# A nanobody against a molybdopterin-binding domain

The site on this oxidoreductase molybdopterin-binding domain-containing protein from Spirochaetales is built largely from loops, with aromatic rings, charged side chains and exposed peptide groups lying close together. A binder has to cover the greasy parts without stranding polar groups that would otherwise hydrogen-bond to water. All structures and outcomes here are computed, and none has been checked by experiment.

Target sequence: MWILLGLLLILSPVLAEEQQFEYLQEFEGLHITGKPFDFDMKTYRLTVTGKVDNPLSLTFDEVKALPSVKKNLTLNCPGFFTDIGTWTGVPVKVLLEKAKIRPDAKIVIFSVPDDSYRTRFPIPEATKEDMLIAYEFNGKQFHRVHGFPLRLVAGGHEGSDWVKWLQKIVVE

Starting nanobody: QLQLVESGGGLVQAGGSMRLSCAASGSITDYIMGWHRQAPGKQRELVAAIKDGGTYYDDSVKGRFTISRDNTKNTVYLQMNSLKVEDTAVYYCARIDLQPPKADYWGQGTQVTVSS

Folding the sequences together gives this model.
């Protein structure tokens, strides 16, 4: 008589939900993608280097102290998802002007710490108004799974171009 | 270069079932494979994905669709049950990456039409 009650509990349909990917789930208004980097925020620096006359090495607080904007922009990953919300960040143009890019500069490269992921843009594209180094989504600092401390917001470009866990900007 | 070829599409009545197949020209072991669909006038969307140890389903198909694969045949399947008119689309097989989300290879697609 005791065995029949135990079998009913074992056959719960919950197992199908537990096999789903943790990635592609929505959390705090964004879909989870990629694997986070762990940063020591005491030593974290956003760098701007290469064909610049004034190389930058900015703390997270120094980045947040720069002129910022809020923009409602769509994160579109074609064939997967679309996330819509308001991003707060520093225009890439502001950073490149502060770094004093040289007249012969052609491209900007945005990279994670170990260069395992990176994207590149022509300078005219990288300086458009919807190109941001973001630190907030919908008025809140975003979670480490969404790119804390900083991510590229590349408005009008595919989500694969919006480098999360950003540390390096190289002008070439 | 990987090639992906879908088959098994066609016309089916609502409430019916259909099985799609995707034959790969090379190994799909250790890769993430997906089924996507594009309805008329809509963007292409991920319907289901499979990797070693896990599956993903869009909420619109959970409990009705099942993705599976046979690595010895380099083939991915989509079993579609309880079909609805809203499931009408071109279905694409893809090899995908999630870091970041993108498709490395697309199939040419197979039409699925669900009639009422």
């Amino acid at each position: 008589m005791w065995i029949l009650l135990g079998l009913l509990l074992i056959l719960s349909p919950v197992l199908a939900e537990e096999q789903q990917f943790e990635y592609l789930q929505e959390f705090e208004g964004l879909h989870i993608t990629g694997k986070p980097f762990d940063f020591d925020m005491k030593t974290y620096r956003l760098t701007v280097t290469g064909k610049v006359d004034n190389p930058l090495s900015l703390t997270f607080d120094e980045v947040k102290a720069l002129p910022s904007v809020k923009k409602n922009l769509t994160l579109n990953c074609p064939g997967f998802f679309t996330d819509i919300g308001t991003w707060t960040g520093v225009p890439v143009k502001v950073l490149l002007e502060k770094a004093k890019i040289r007249p012969d500069a052609k491209i900007v490269i945005f990279s994670v710490p170990d260069d395992s992921y990176r994207t590149r843009f022509p300078i005219p594209e990288a300086t458009k108004e919807d190109m941001l180094i973001a630190y907030e989504f919908n008025g809140k600092q975003f979670h480490r799974v969404h790119g804390f401390p900083l991510r590229l917001v590349a408005g009008g470009h595919e989500g694969s171009d919006w480098v999360k866990w950003l540390q390096k900007i190289v002008v070439e | 270069q990987l090639q992906l070829v879908e088959s098994g599409g066609g016309l089916v009545q609502a409430g019916g079932s259909m099985r799609l197949s995707c034959a790969a020209s090379g190994s799909i072991t250790d890769y993430i494979m997906g089924w996507h669909r594009q309805a008329p006038g809509k963007q292409r969307e991920l319907v289901a994905a499979i990797k070693d140890g896990g599956t993903y389903y869009d909420d619109s198909v959970k409990g009705r669709f099942t993705i599976s694969r046979d690595n010895t045949k380099n083939t991915v399947y989509l079993q579609m049950n309880s079909l609805k008119v809203e499931d009408t689309a071109v279905y694409y097989c893809a090899r995908i990456d999630l870091q970041p989300p993108k498709a490395d290879y697309w199939g040419q697609g197979t039409q699925v039409t669900v009639s009422s």

Numbering is sequential along each chain and follows no antibody scheme. Each design is made from, and compared with, the best one so far, called the template.

Initially, the nanobody's CDR2 rests on target Phe21 and Leu24, its framework hydrogen-bonds to the backbone of target Gly79, and its CDR3 reaches from target Phe80 across to Tyr117 and Ser160.

## The CDR loops around target Phe21

Gly54Phe/Tyr56Glu/Pro101Gln is predicted to be very harmful. In the template, CDR2 Tyr56 lies against target Phe21 and Leu24, while CDR3 Pro101 nestles among target Thr33, Cys77, Phe80 and Phe81. Polar replacements plausibly suit neither patch, but the mutant cannot be placed reliably, and no single mutation can be blamed.

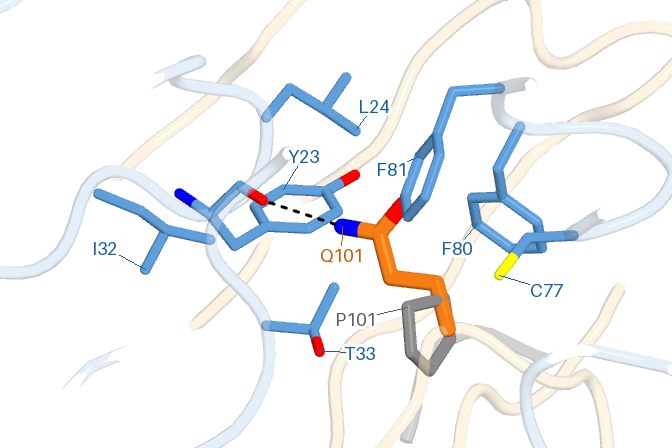
Pro101Gln near target Thr33, Cys77, Phe80 and Phe81, with the old side chain gray, the new one orange and target residues blue. The close-ups each come from a single predicted structure, whose polar contacts are dashed; some don't hold up in repeat predictions, and the text doesn't count them.

With Ile32Phe/Lys51Ile, computed binding goes down sharply. CDR1 Ile32 has no consistent contact to lose, whereas CDR2 Lys51 leans on target Phe21. Added bulk or branching may disturb these loops, though there is no trustworthy pose to inspect.

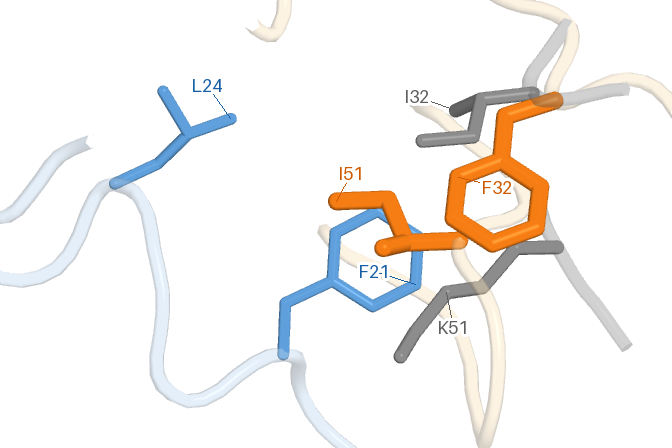
Lys51Ile and Ile32Phe, laid onto the template's pose, near target Phe21 and Leu24.

Asp97Arg, in CDR3, is predicted to strengthen binding and becomes the template. Either side chain only grazes target Phe80, and framework Arg44 loses its backbone hydrogen bond with target Gly79. The contacts do not explain the benefit of this charge reversal.

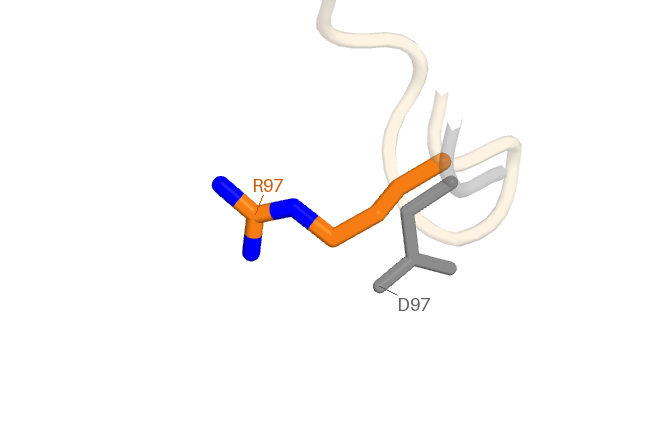
Asp97Arg, with no target residue close enough to be drawn.

The modelled interaction gets weaker with Gly54Glu/Tyr56Phe/Leu98Tyr. The nanobody shifts, and position 98 trades target Phe21 for Gly34 and Lys35 while staying on Tyr23. In CDR2, Glu54 finds no lasting partner, and Phe56 keeps target Leu24 but lets go of Phe21 and Tyr23. The CDR2 changes may outweigh anything CDR3 gains.

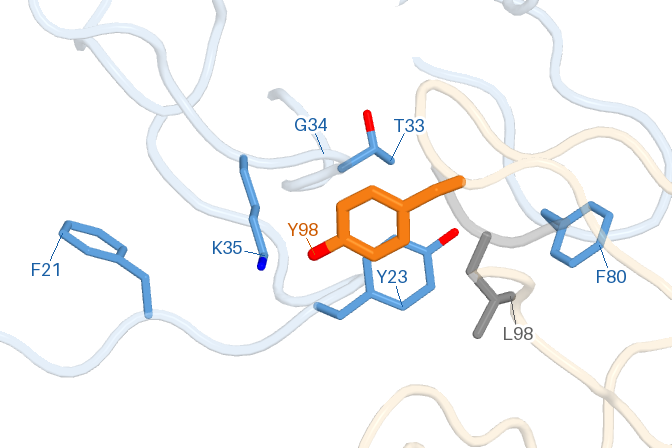
Leu98Tyr among target Phe21, Tyr23, Gly34 and Lys35.

## CDR3 along target Thr33, Gly34 and Lys35

Leu98Tyr/Pro100Met is predicted to stabilize the complex, and both mutations are carried forward. The pose shifts, laying Tyr98 against target Tyr23, Gly34 and Lys35, with a hydrogen bond between its backbone and that of Gly34. Where Pro100 touched target Tyr117 and Ser160, the longer, flexible methionine reaches Leu75, Gly159, Ser160 and Lys164, and nanobody Gln99 takes over the contact with Tyr117. The loop seems better seated, although the two contributions cannot be separated.

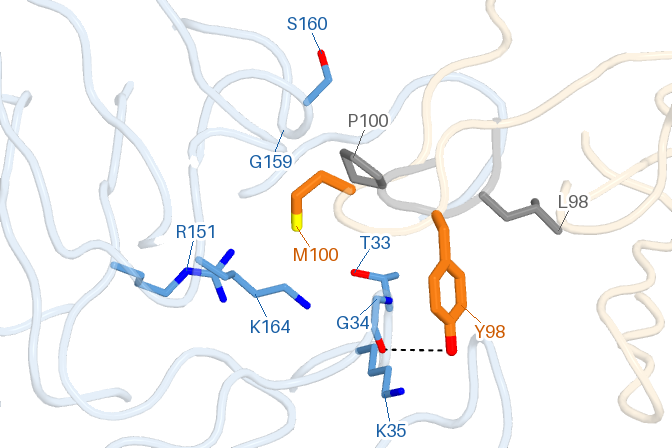
Pro100Met and Leu98Tyr with target Gly34, Lys35, Gly159, Ser160 and Lys164.

Tyr98Ile is predicted to weaken binding. Isoleucine preserves the backbone hydrogen bond with target Gly34 but loses Tyr23 and Lys35. This suggests that a flat ring spans the surface around the glycine better than a short, branched chain.

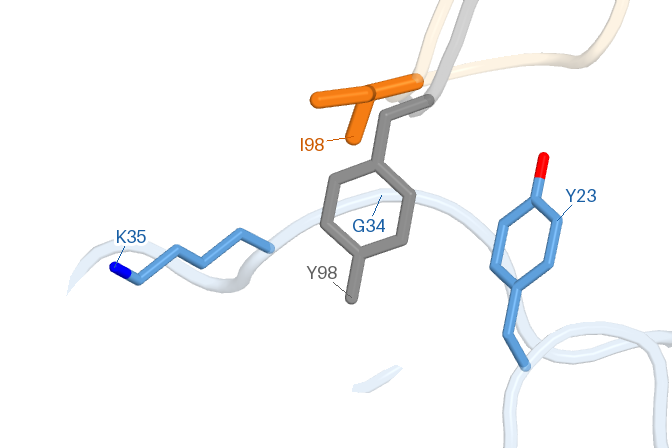
Tyr98Ile beside target Tyr23, Gly34 and Lys35.

For Arg97His/Tyr98Gln, computed binding goes down. His97 settles against target Tyr117, which arginine only brushed, but Gln98 gives up the ring's packing and the backbone bond to target Gly34. Neighbouring Gln99 also loses its hold on target Thr33, Lys164 and Trp165, while gaining a hydrogen bond to Lys35.

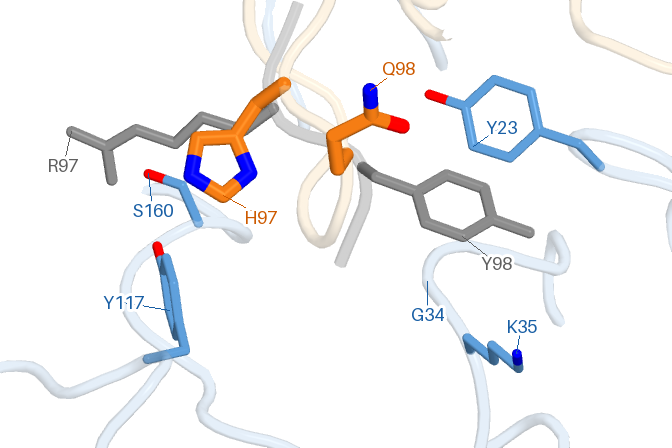
Tyr98Gln and Arg97His with target Tyr23, Gly34, Lys35 and Tyr117.

Pro101Val is predicted to be harmful. Valine meets the same target residues as proline, yet nanobody Met100 slips off target Leu75, and Gln99 exchanges hydrogen bonds to target Thr33 and Lys164 for one to Lys35. Proline's ring restricts the backbone, so it probably helps position the preceding residues.

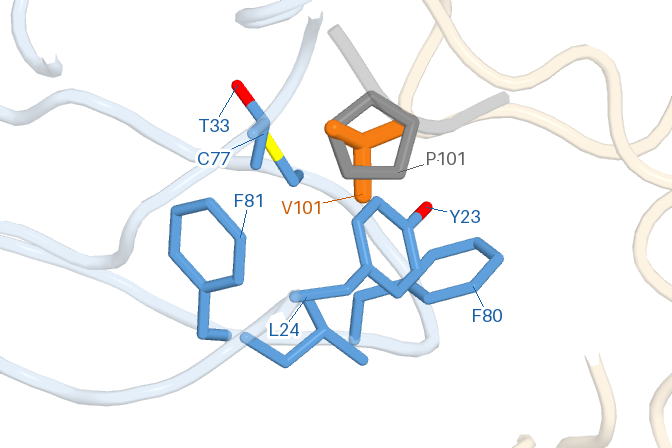
Pro101Val against target Thr33, Cys77, Phe80 and Phe81.

## The surface around target Tyr117 and Trp165

With Tyr56Ile/Tyr98Phe/Gln99Tyr, the modelled interaction gets stronger, and this design becomes the template. Tyr99 keeps glutamine's contacts with target Tyr117 and Trp165, adds packing against Val112 and Lys164, and makes new hydrogen bonds from its backbone to Gly34 and Lys164. A ring with a polar tip plausibly suits this mixture of nonpolar surface and peptide groups.

Phe98 retains the tyrosine's contacts without the hydroxyl, and Ile56 touches target Tyr23 as well as Leu24. The backbones of nanobody Arg97 and Phe98 now hydrogen-bond to target Tyr23, and Arg97 also bonds to target Tyr117. Position 99 changes most visibly, but its effect is not isolated.

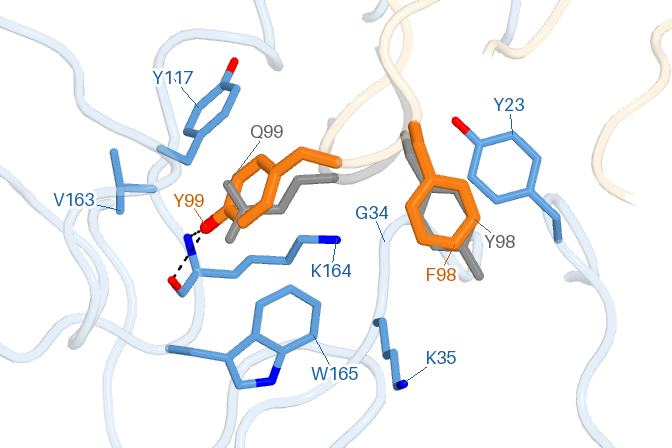
Gln99Tyr and Tyr98Phe with target Tyr23, Gly34, Tyr117, Lys164 and Trp165.

Arg97His/Tyr99Gln is predicted to destabilize the complex severely. Histidine stays against target Tyr117 but lacks arginine's hydrogen bond to it. Glutamine loses target Val112 and Lys164, along with the backbone bond to Gly34. Both losses may matter.

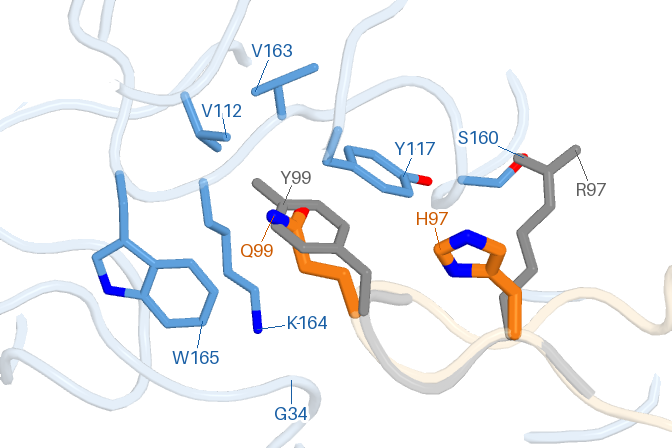
Tyr99Gln and Arg97His near target Val112, Tyr117, Lys164 and Trp165.

## The patch around target Leu24 and Phe80

Ile32Val/Ile56Tyr is predicted to be helpful, and the template takes both mutations. Val32 still touches target Tyr23, while the restored Tyr56 rests only on Leu24. Framework His36 gains a hydrogen bond to the backbone of target Gly79, and Phe98 loses its own to target Tyr23. These small exchanges offer no clear explanation.

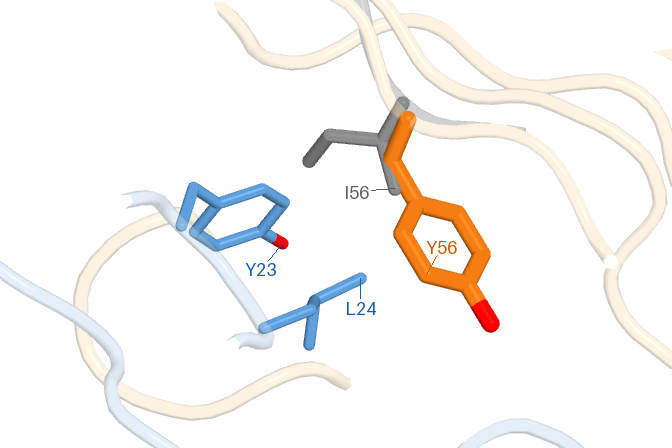
Ile56Tyr beside target Tyr23 and Leu24.

Pro101Leu is predicted to weaken binding greatly. Proline's fit against target Thr33, Cys77, Phe80 and Phe81 gives way to a model with no dependable pose. Taken with the valine result, this implies that hydrophobicity is not enough here, and that proline's compactness or rigidity matters.

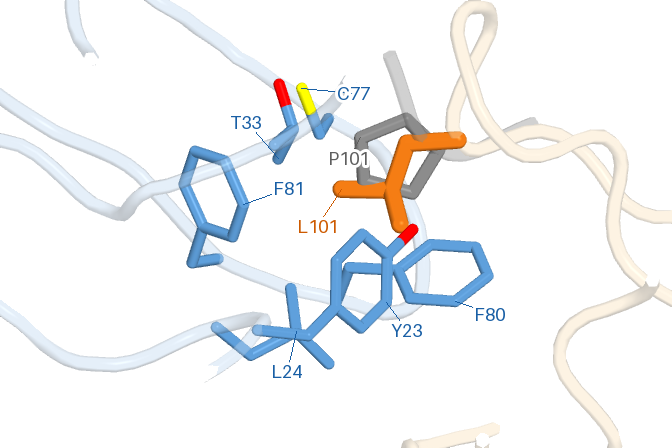
Pro101Leu with target Thr33, Cys77, Phe80 and Phe81.

## The CDR3 tip and its flanks

Computed binding goes down steeply with Met100Tyr/Ala103Phe. Tyr100 leaves target Leu75 but gains Cys77 and Trp162, hydrogen-bonding to Arg151 and the Trp162 backbone. Phe103 presses on target Phe80, which alanine hardly reached, while framework His36 loses its bond to target Gly79. The added contacts do not account for the result; perhaps the larger rings strain the overall fit.

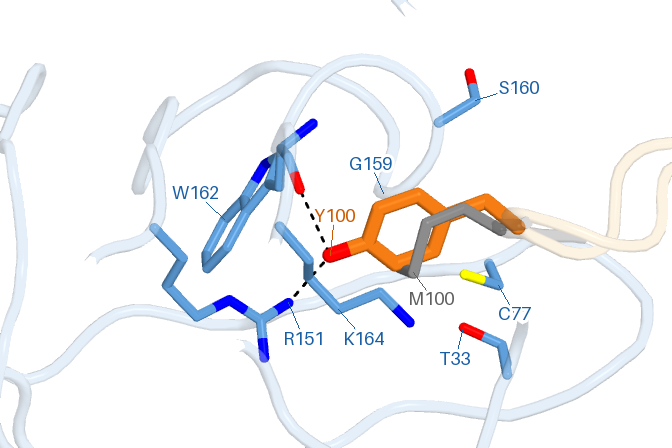
Met100Tyr among target Cys77, Arg151, Gly159, Ser160, Trp162 and Lys164.

Tyr99Gln/Met100Pro, which restores two starting residues, is predicted to be very harmful. Position 99 loses target Val112 and its hydrogen bonds to Thr33, Gly34 and Lys164, and proline reaches neither Leu75 nor Lys164. Nanobody Arg97 also loses its bond to target Tyr117. The smaller pair apparently cannot anchor the loop as well.

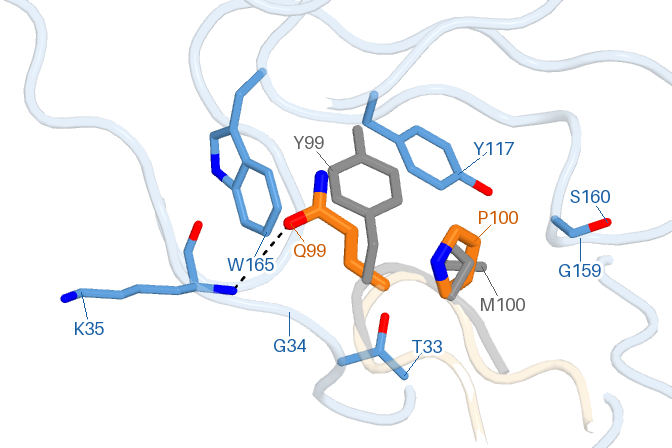
Tyr99Gln and Met100Pro with target Gly34, Tyr117, Gly159, Ser160 and Trp165.

The modelled interaction gets much weaker with Arg97His/Phe98Asp/Met100Pro. His97 lacks the hydrogen bond to target Tyr117, Asp98 keeps only the backbone bond with target Gly34, and Pro100 falls back onto target Tyr117 and Ser160. The salt bridge between nanobody Lys102 and target Glu158 disappears too, so the damage is spread along the loop.

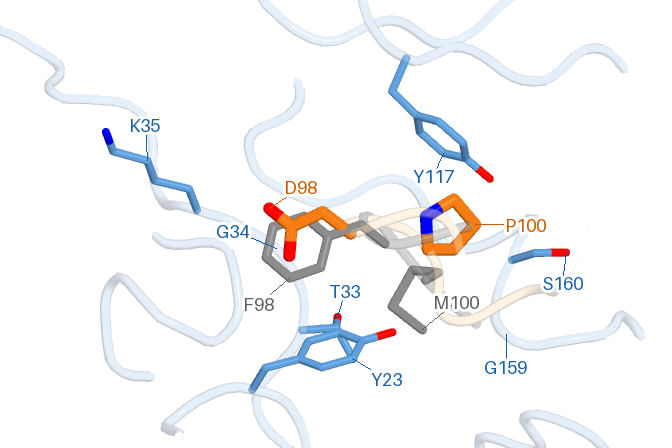
Met100Pro and Phe98Asp with target Tyr23, Gly34, Lys35, Tyr117 and Ser160.

Phe98Gln alone is predicted to destabilize the complex greatly. Where the ring covered target Tyr23, Gly34 and Lys35, glutamine merely skims Tyr23. The nanobody shifts toward target Phe21, and its Arg97 and Tyr99 lose hydrogen bonds to target Tyr117 and Thr33, respectively. The ring therefore seems to hold its neighbours in register as well as covering surface itself.

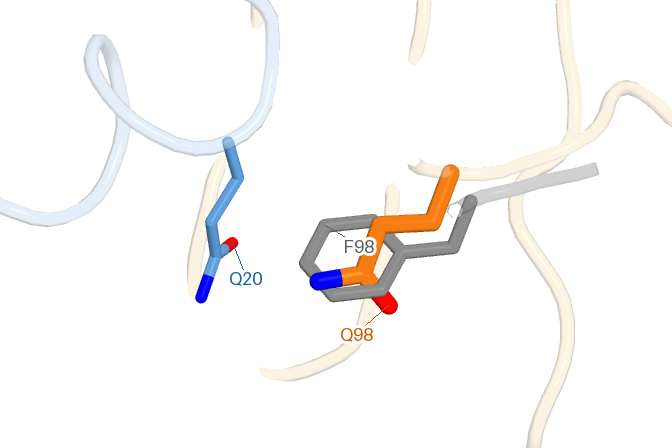
Phe98Gln, with the template laid onto the new pose and target Gln20 drawn.

Ile96Trp/Tyr99Trp is predicted to weaken binding drastically. Trp96 remains on target Phe80 and adds a hydrogen bond to Tyr23, but Trp99 keeps only target Tyr117 from the tyrosine's whole network. Nanobody Arg97 loses its bond to that residue, and Met100 parts from target Lys164. The indole may be too large for position 99, though Trp96 could share the blame.

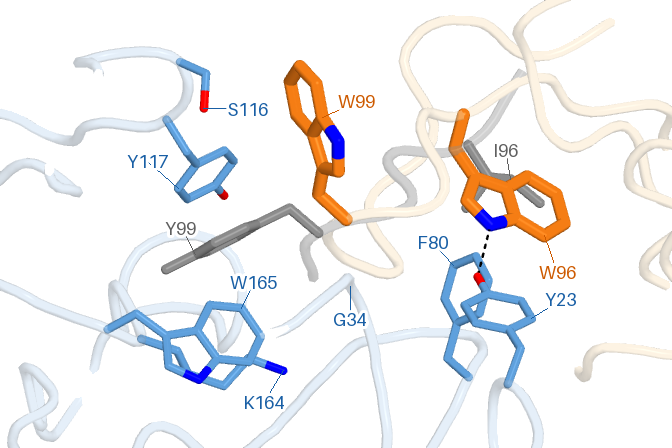
Tyr99Trp and Ile96Trp with target Tyr23, Phe80, Tyr117, Lys164 and Trp165.

## The whole interface

The best design carries Ile32Val/Asp97Arg/Leu98Phe/Gln99Tyr/Pro100Met. Its interface is modelled with confidence, and its predicted binding is far stronger than that of the starting nanobody.

Final sequence: QLQLVESGGGLVQAGGSMRLSCAASGSITDYVMGWHRQAPGKQRELVAAIKDGGTYYDDSVKGRFTISRDNTKNTVYLQMNSLKVEDTAVYYCARIRFYMPKADYWGQGTQVTVSS

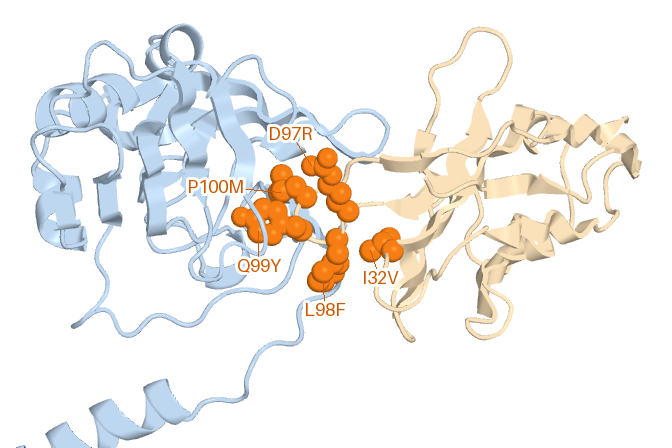
The final complex, with the target pale blue, the nanobody pale orange and the side chains that differ from the start as orange spheres.

The predictions favor an interface carried by CDR3 positions 97 to 101. Single mutations support an aromatic ring at 98, lying across target Tyr23, Gly34 and Lys35, and proline at 101, against target Cys77, Phe80 and Phe81. They also support arginine over aspartate at 97. Combined mutations point to tyrosine at 99, packing among target Val112, Tyr117 and Trp165 while bonding to the Lys164 backbone, and to flexible methionine at 100, reaching target Leu75.

Around this core, the favored model keeps nanobody Tyr56 on target Leu24, framework His36 and Leu46 on target Gly79 and Phe80, and nanobody Lys102 paired with target Glu158. The predictions argue against polar or short branched residues at 98 and against replacing Pro101. Less directly, they disfavor glutamine or tryptophan at 99 and added rings at 96, 100 and 103, even where those rings make new contacts.